Interviewer: The target is desulfoferrodoxin from Candidatus Onthousia, possibly a single domain of it: MKIYVCKKCGNVILKLEDKSEALVCCGEKMTLVEANTTEAATEKHLPVYEIKDGMINIKVGEVEHPMTDEHYISFIILASDDNYMIKKLTAGDKPEASFPYDKSYNKIYAYCNLHSLWLTEIK

The starting antibody Fv, numbered sequentially along each chain, is: VH: QVQLKQSGPGLVQPSQSLSITCTVSGFSLNDFAIHWVRQSPGKGLEWLGLILSGEEIEYSPAFISRLSISEDNSKSQVFFKMNSLQADDTAIYFCARSPKGGGNKAMYYWGQGTSVTVSS VL: DIVMTQSQKFMSTTVGDRVSITCKASQNVESFLAWYQQKPGQSPKLLIYSATKRRTGVPDRFTGSGSGTDFTLTISNMQSEDLADYFCQQLYPNPPFTFGGGTKLEIK

Predicted starting complex, target first:
């Protein structure tokens, strides 16, 4: 899974077909985002989860992340090798998502507008 | 609590330099941009520049030849220096905070302002 | 540089009125526009960002609208504490981030 951001305008894209690296926004090449590389509070950014009654309930993170106009979780993704489920969030929402769950899903991503992408692997 | 507190001289002689310190609290300079804006009766609000701590500094083209923005992140301070002041540089000078990312550069928090008079 | 024009410098109004303040950009700025309120002796206060989104804590009577080059700040049910100067600012990617000249609301 490849996520790119524009540092100028804040566009975030998920690249579904991985072809050319020539992705340009606001006159410059978009930045490929690597999960878990930003120095920030891991307890607020790493997704935590509970699987119960055929659902996965996700929170970001162990300590609740802010959801203000200036600092928020933009989306949560539950991923398998072949499928994504995405919850879009905005300021004022709770930093949470619930999805139907099966064992093929093994990764949870969360994106912070200030502190970038975070990944928890489901064991 | 988010605060931006400004210090610096209020009276400056022509051709001298203006220096203002913006001391911030309640947030990290690593996460937010600090802008400088001035306000004068003749020209209204003018954007002067910004600093993204440890990354980049941007200046308005109108001021780039005589404006310098710098920081001391360990002291939570941003420094504004403008050279060769003239009478029409008389204004209130503000520092202001916007988010660093997400494409939102709106200025949510402002310093109290530093009133600067360039006397002849 | 992108020029932001607020064609009315002064607007007369009364409490309870609906007031619309306009702002025009010299080129397309999409939705990268903010509105600020400023009272005498105070720093500007952010009201609206991204053209239409209210800052948390700003009363519902403030509404931002428009995109591209034509923008409006509307104050419904005008209150006495809303008498102030109002400025637009474009925040289109790549500085400088220029302001409009301002609009002062006055009592009739």
């Amino acid at each position: 899974m490849k996520i790119y951001v524009c540092k100028k305008c804040g566009n975030v894209i998920l690249k579904l077909e991985d072809k050319s690296e020539a992705l340009v926004c606001c006159g410059e090449k978009m930045t490929l985002v690597e999960a878990n590389t930003t120095e920030a509070a891991t307890e607020k950014h790493l997704p935590v989860y509970e699987i119960k009654d055929g659902m996965i309930n996700i929170k970001v993170g162990e300590v609740e992340h802010p959801m203000t106009d200036e600092h928020y979780i933009s989306f949560i993704i539950l991923a398998s090798d072949d499928n994504y489920m995405i919850k879009k969030l905005t300021a004022g929402d709770k930093p949470e998502a619930s999805f139907p769950y099966d064992k093929s899903y093994n990764k949870i991503y969360a994106y912070c507008n200030l502190h970038s992408l975070w990944l928890t692997e489901i064991k | 609590q988010v605060q931006l507190k400004q210090s610096g001289p209020g009276l400056v002689q022509p051709s001298q330099s203006l220096s203002i310190t913006c001391t911030v609290s309640g947030f990290s300079l690593n996460d937010f941009a600090i802008h400088w804006v001035r306000q004068s009766p003749g020209k209204g609000l003018e954007w002067l520049g910004l600093i993204l701590s440890g990354e980049e500094i941007e200046y308005s083209p109108a001021f780039i030849s005589r404006l310098s923005i710098s920081e001391d992140n360990s002291k939570s301070q941003v420094f504004f220096k403008m050279n060769s002041l003239q009478a029409d540089d008389t204004a209130i000078y503000f520092c202001a905070r916007s988010p660093k990312g997400g494409g939102n550069k709106a200025m949510y928090y402002w310093g109290q302002g530093t009133s600067v008079t360039v006397s002849s | 540089d992108i020029v932001m024009t607020q064609s009315q410098k002064f607007m007369s109004t009364t409490v309870g009125d609906r007031v619309s303040i306009t702002c025009k950009a010299s080129q397309n700025v999409e939705s990268f526009l903010a509105w600020y309120q400023q009272k005498p002796g105070q720093s500007p206060k952010l009201l609206i960002y991204s053209a239409t989104k209210r800052r948390t804590g700003v009363p519902d009577r403030f509404t931002g609208s428009g995109s591209g080059t034509d923008f409006t700040l509307t104050i419904s049910n005008m209150q006495s504490e809303d008498l102030a100067d109002y400025f637009c600012q474009q925040l289109y990617p790549n500085p400088p981030f220029t302001f409009g000249g301002g609009t002062k609301l006055e009592i009739k």

Designer: All structures and binding outcomes here are computed predictions, not measurements.

Interviewer: What does heavy-chain Y108F, in CDR-H3, do?

Designer: It ranks better than the start and becomes the incumbent. Phenylalanine rests against target D69 and E70 as tyrosine did, so the hydroxyl appears dispensable. The benefit may be indirect: heavy-chain K100 now contacts target L114, and light-chain Y49 gains a hydrogen bond to target D69.

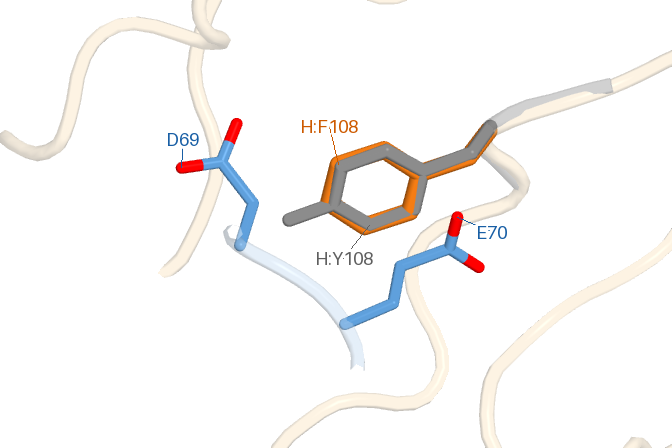
Heavy-chain Y108F beside target D69 and E70, with the old side chain gray, the new one orange and target residues blue. Dashes in these pictures mark polar contacts in a single prediction; the text follows the consensus of the predictions, so the two can differ.

Interviewer: And light-chain P93F, in CDR-L3?

Designer: Predicted affinity decreases, so proline stays. It fits against target K8, C9 and C26, whereas phenylalanine reaches only the two cysteines. Heavy-chain K100 also leaves target L114. The compact, rigid proline probably suits this spot better than a bulky aromatic ring.

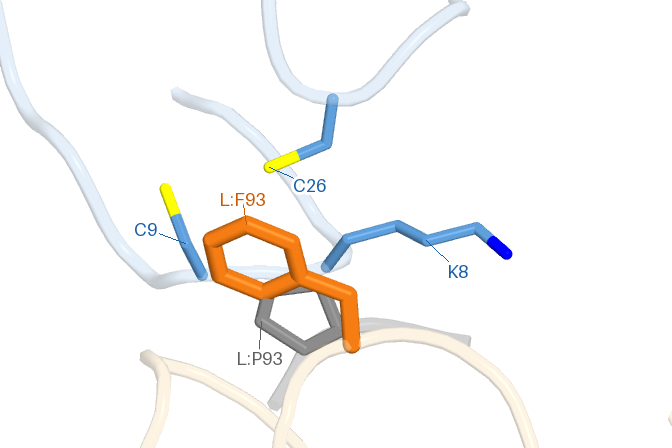
Light-chain P93F with target K8, C9 and C26.

Interviewer: How does heavy-chain S98T, in CDR-H3, fare?

Designer: This replacement is expected to enhance affinity, and it joins Y108F in the incumbent. Both serine and threonine only graze target E70, but the surrounding contacts shift. Heavy-chain G101 gains a backbone-to-backbone hydrogen bond with target G10, and heavy-chain Y109 settles against target E70. Meanwhile, target C9 loses its backbone bond to heavy-chain G103 and its contact with light-chain P93. Threonine's branched side chain may steer the loop into a better overall fit.

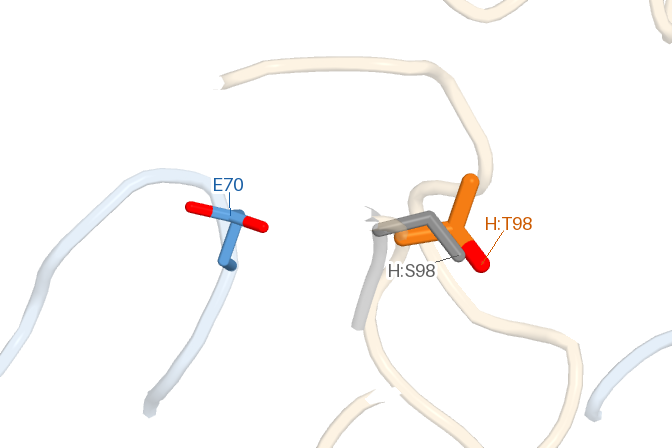
Heavy-chain S98T near target E70.

Interviewer: What about heavy-chain G103P, in the same loop?

Designer: The candidate ranks worse than the incumbent. Proline, like glycine, just brushes target C9, G10 and Y72, but the bond from heavy-chain G101 to target G10 disappears, as does the contact of heavy-chain Y109 with target E70. The loop may need a backbone shape that glycine allows and proline restricts.

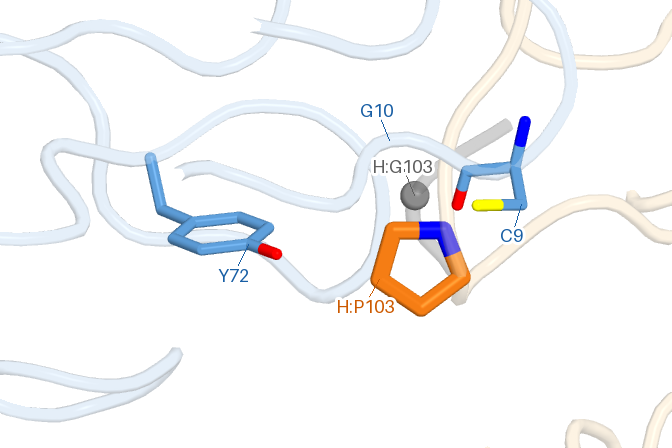
Heavy-chain G103P with target C9, G10 and Y72.

Interviewer: What happens with its neighbor, heavy-chain N104D?

Designer: Predicted affinity decreases. Asparagine hydrogen-bonds to the backbone of target D69 and lies against target Y72. Aspartate trades both for a hydrogen bond to Y72, and light-chain Y49 loses its bond to target D69. Aspartate lacks the amide's hydrogen-bond donor and brings negative charge near the target's acidic D69 and E70, either of which could explain why asparagine is preferred.

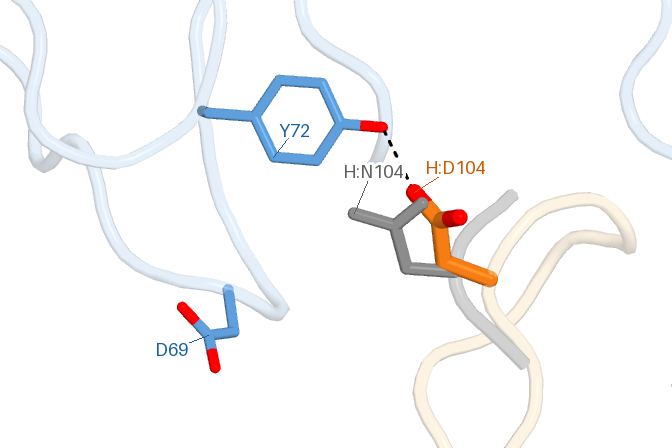
Heavy-chain N104D with target D69 and Y72.

Interviewer: How about heavy-chain G101P, also in CDR-H3?

Designer: It ranks worse, and glycine is kept. Proline finds contacts with target K7 and K8, but gives up the backbone bond to target G10, while heavy-chain Y109 comes away from target E70. Proline has no backbone NH and little freedom to turn, which plausibly costs more than the new packing returns.

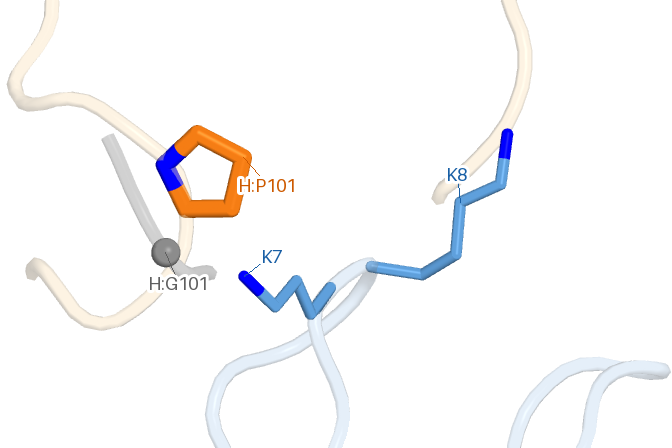
Heavy-chain G101P beside target K7 and K8.

Interviewer: And lysine at position 103, heavy-chain G103K?

Designer: That is expected to reduce affinity sharply. Glycine sat lightly against target C9, G10 and Y72, while lysine holds no lasting contact. Three other heavy-chain residues let go: K100 of target L114, G101 of target G10, and N104 of its packing on target Y72. Taken with the proline result, this suggests the loop needs glycine's small size or flexibility here.

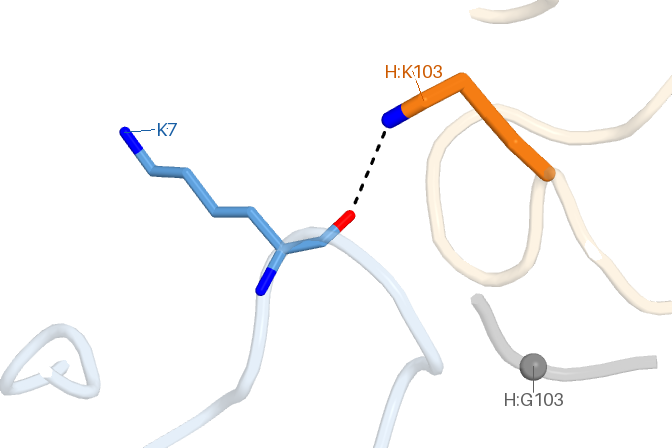
Heavy-chain G103K near target K7, with the old binder laid onto the new pose.

Interviewer: What does light-chain E30D, in CDR-L1, change?

Designer: Predicted affinity is essentially unchanged, and the incumbent stands. Neither acidic side chain engages the target consistently, so shortening it seems to matter little. The bond between heavy-chain G101 and target G10 is lost here too, a caution against explaining any outcome by that bond alone.

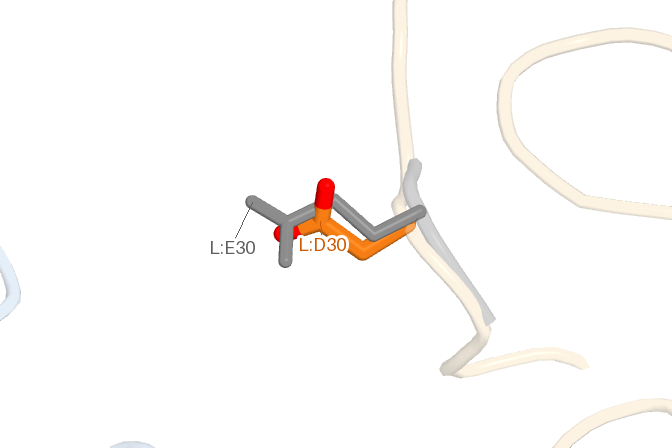
Light-chain E30D, with no target residue close enough to be drawn.

Interviewer: What about heavy-chain G102L, in CDR-H3?

Designer: This candidate ranks worse. Glycine skims the target stretch of K7, K8, C9 and G10, and leucine keeps no stable contact at all. A large hydrophobic side chain helps when it has somewhere to bury itself, and here it may simply hinder the loop's close approach.

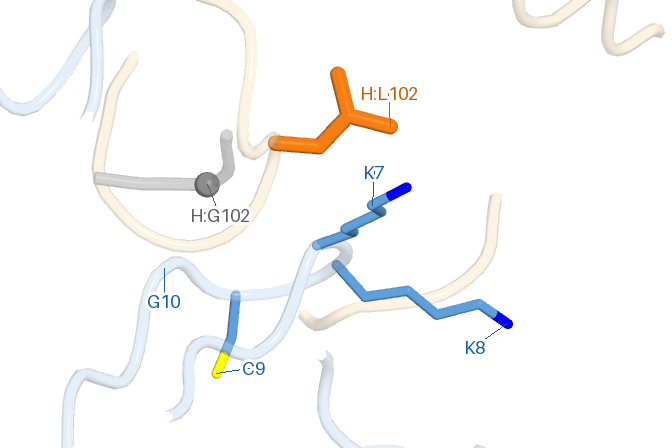
Heavy-chain G102L with target K7, K8, C9 and G10.

Interviewer: How does light-chain F32W, in CDR-L1, compare?

Designer: It is expected to reduce affinity, so phenylalanine remains. Both rings lean on target C9, and the larger one gains no new partner. Heavy-chain G101 loses its bond to target G10, but the contacts don't fully explain the decline.

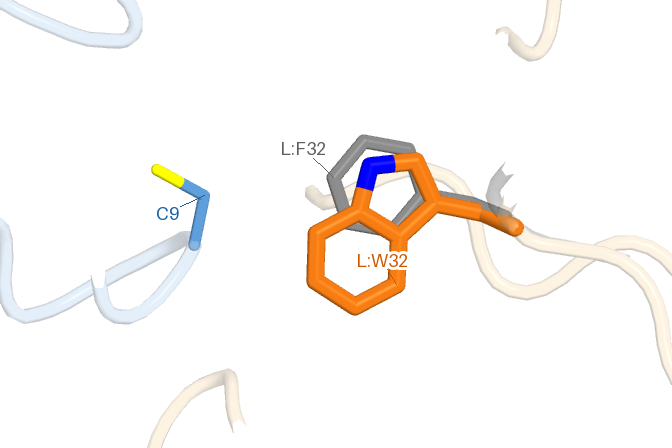
Light-chain F32W beside target C9.

Interviewer: And heavy-chain T98P, back in CDR-H3?

Designer: It ranks far worse. Threonine had only a glancing contact with target E70, yet with proline the complex cannot be placed reliably, so there are no new contacts to interpret. Given the gain from serine to threonine, this position probably shapes the loop, and proline may distort it. Threonine stays.

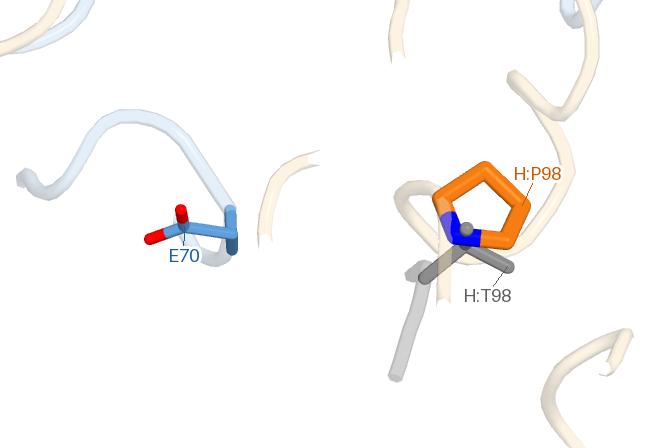
Heavy-chain T98P with target E70.

Interviewer: What does the framework replacement light-chain Y49Q do?

Designer: Predicted affinity decreases. Tyrosine both packs against target D69 and hydrogen-bonds to it, whereas glutamine hardly reaches it. On the heavy chain, G103 regains its backbone bond to target C9, but G101 loses target G10 and N104 stops packing on target Y72. A polar group alone seems a poor substitute for a ring with a well-placed hydroxyl.

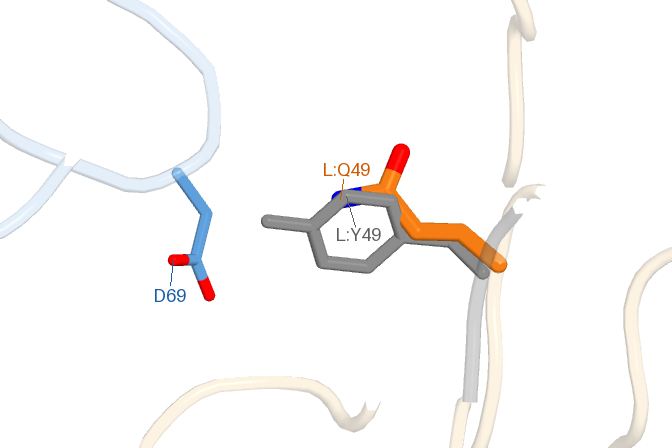
Light-chain Y49Q beside target D69.

Interviewer: How does aspartate fare at position 102, heavy-chain G102D?

Designer: The candidate ranks worse. In place of glycine's faint contacts with target K7 through G10, aspartate forms hydrogen bonds to target Y72 and N113. Those may not repay the cost of shedding water from a charged group or losing flexibility. Since leucine also ranks worse, glycine itself appears to matter.

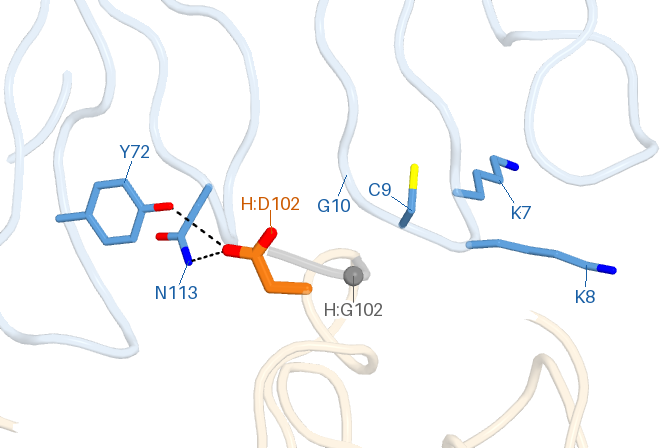
Heavy-chain G102D with target K7, K8, C9, G10, Y72 and N113.

Interviewer: And heavy-chain D31E, in CDR-H1?

Designer: It is expected to reduce affinity, and aspartate is retained. Both residues hydrogen-bond to target H115 and pack against it, and heavy-chain N104 even gains a bond to target Y72. The contacts don't account for this result, though the longer, more mobile glutamate may cost more to hold in place.

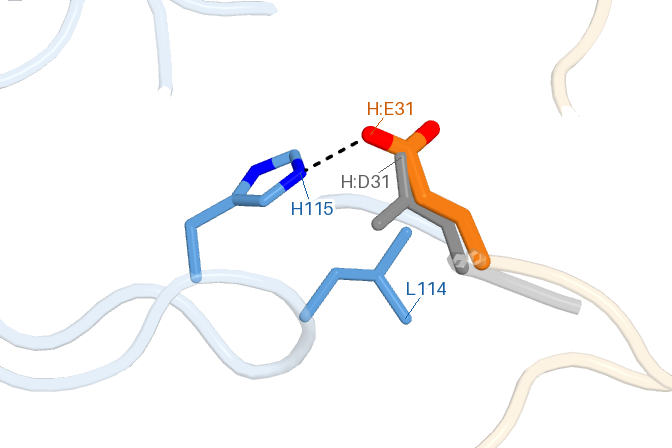
Heavy-chain D31E with target L114 and H115.

Interviewer: Which design comes out on top?

Designer: The incumbent with heavy-chain Y108F and S98T. It ranks far better than the start, and its interface is predicted with confidence.

Its sequence is: VH: QVQLKQSGPGLVQPSQSLSITCTVSGFSLNDFAIHWVRQSPGKGLEWLGLILSGEEIEYSPAFISRLSISEDNSKSQVFFKMNSLQADDTAIYFCARTPKGGGNKAMFYWGQGTSVTVSS VL: DIVMTQSQKFMSTTVGDRVSITCKASQNVESFLAWYQQKPGQSPKLLIYSATKRRTGVPDRFTGSGSGTDFTLTISNMQSEDLADYFCQQLYPNPPFTFGGGTKLEIK

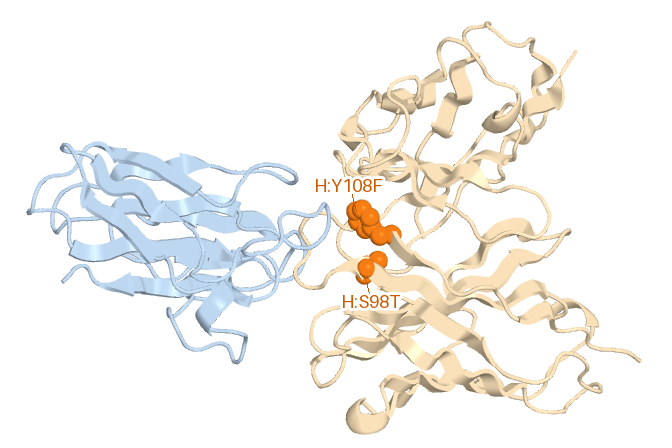
The final complex, with the target pale blue, the binder pale orange and side chains that differ from the start as orange spheres.

Interviewer: What does this target want from a binder?

Designer: The predictions favor surrounding target D69 and E70 with rings and polar partners. D69 takes hydrogen bonds from light-chain Y49 and T56 and, through its backbone, from heavy-chain N104. E70 forms a salt bridge with heavy-chain R97 and packs against heavy-chain F32, P99, F108 and Y109. Phenylalanine is favored over tyrosine at heavy-chain 108, while light-chain 49 prefers tyrosine to glutamine.

Target K8, C9 and C26 are met by light-chain F32, P93 and N94, with no benefit from enlarging the first two. Target L114 is covered by heavy-chain F32 and K100, and target H115 pairs with the short acidic side chain of heavy-chain D31.

In CDR-H3, the predictions favor threonine at 98 and glycines at 101 to 103, which lie close to target G10 and its neighbors. They argue against proline at heavy-chain 98, 101 or 103, bulk or charge at 102 or 103, and an acid at 104, even when the replacement adds a contact.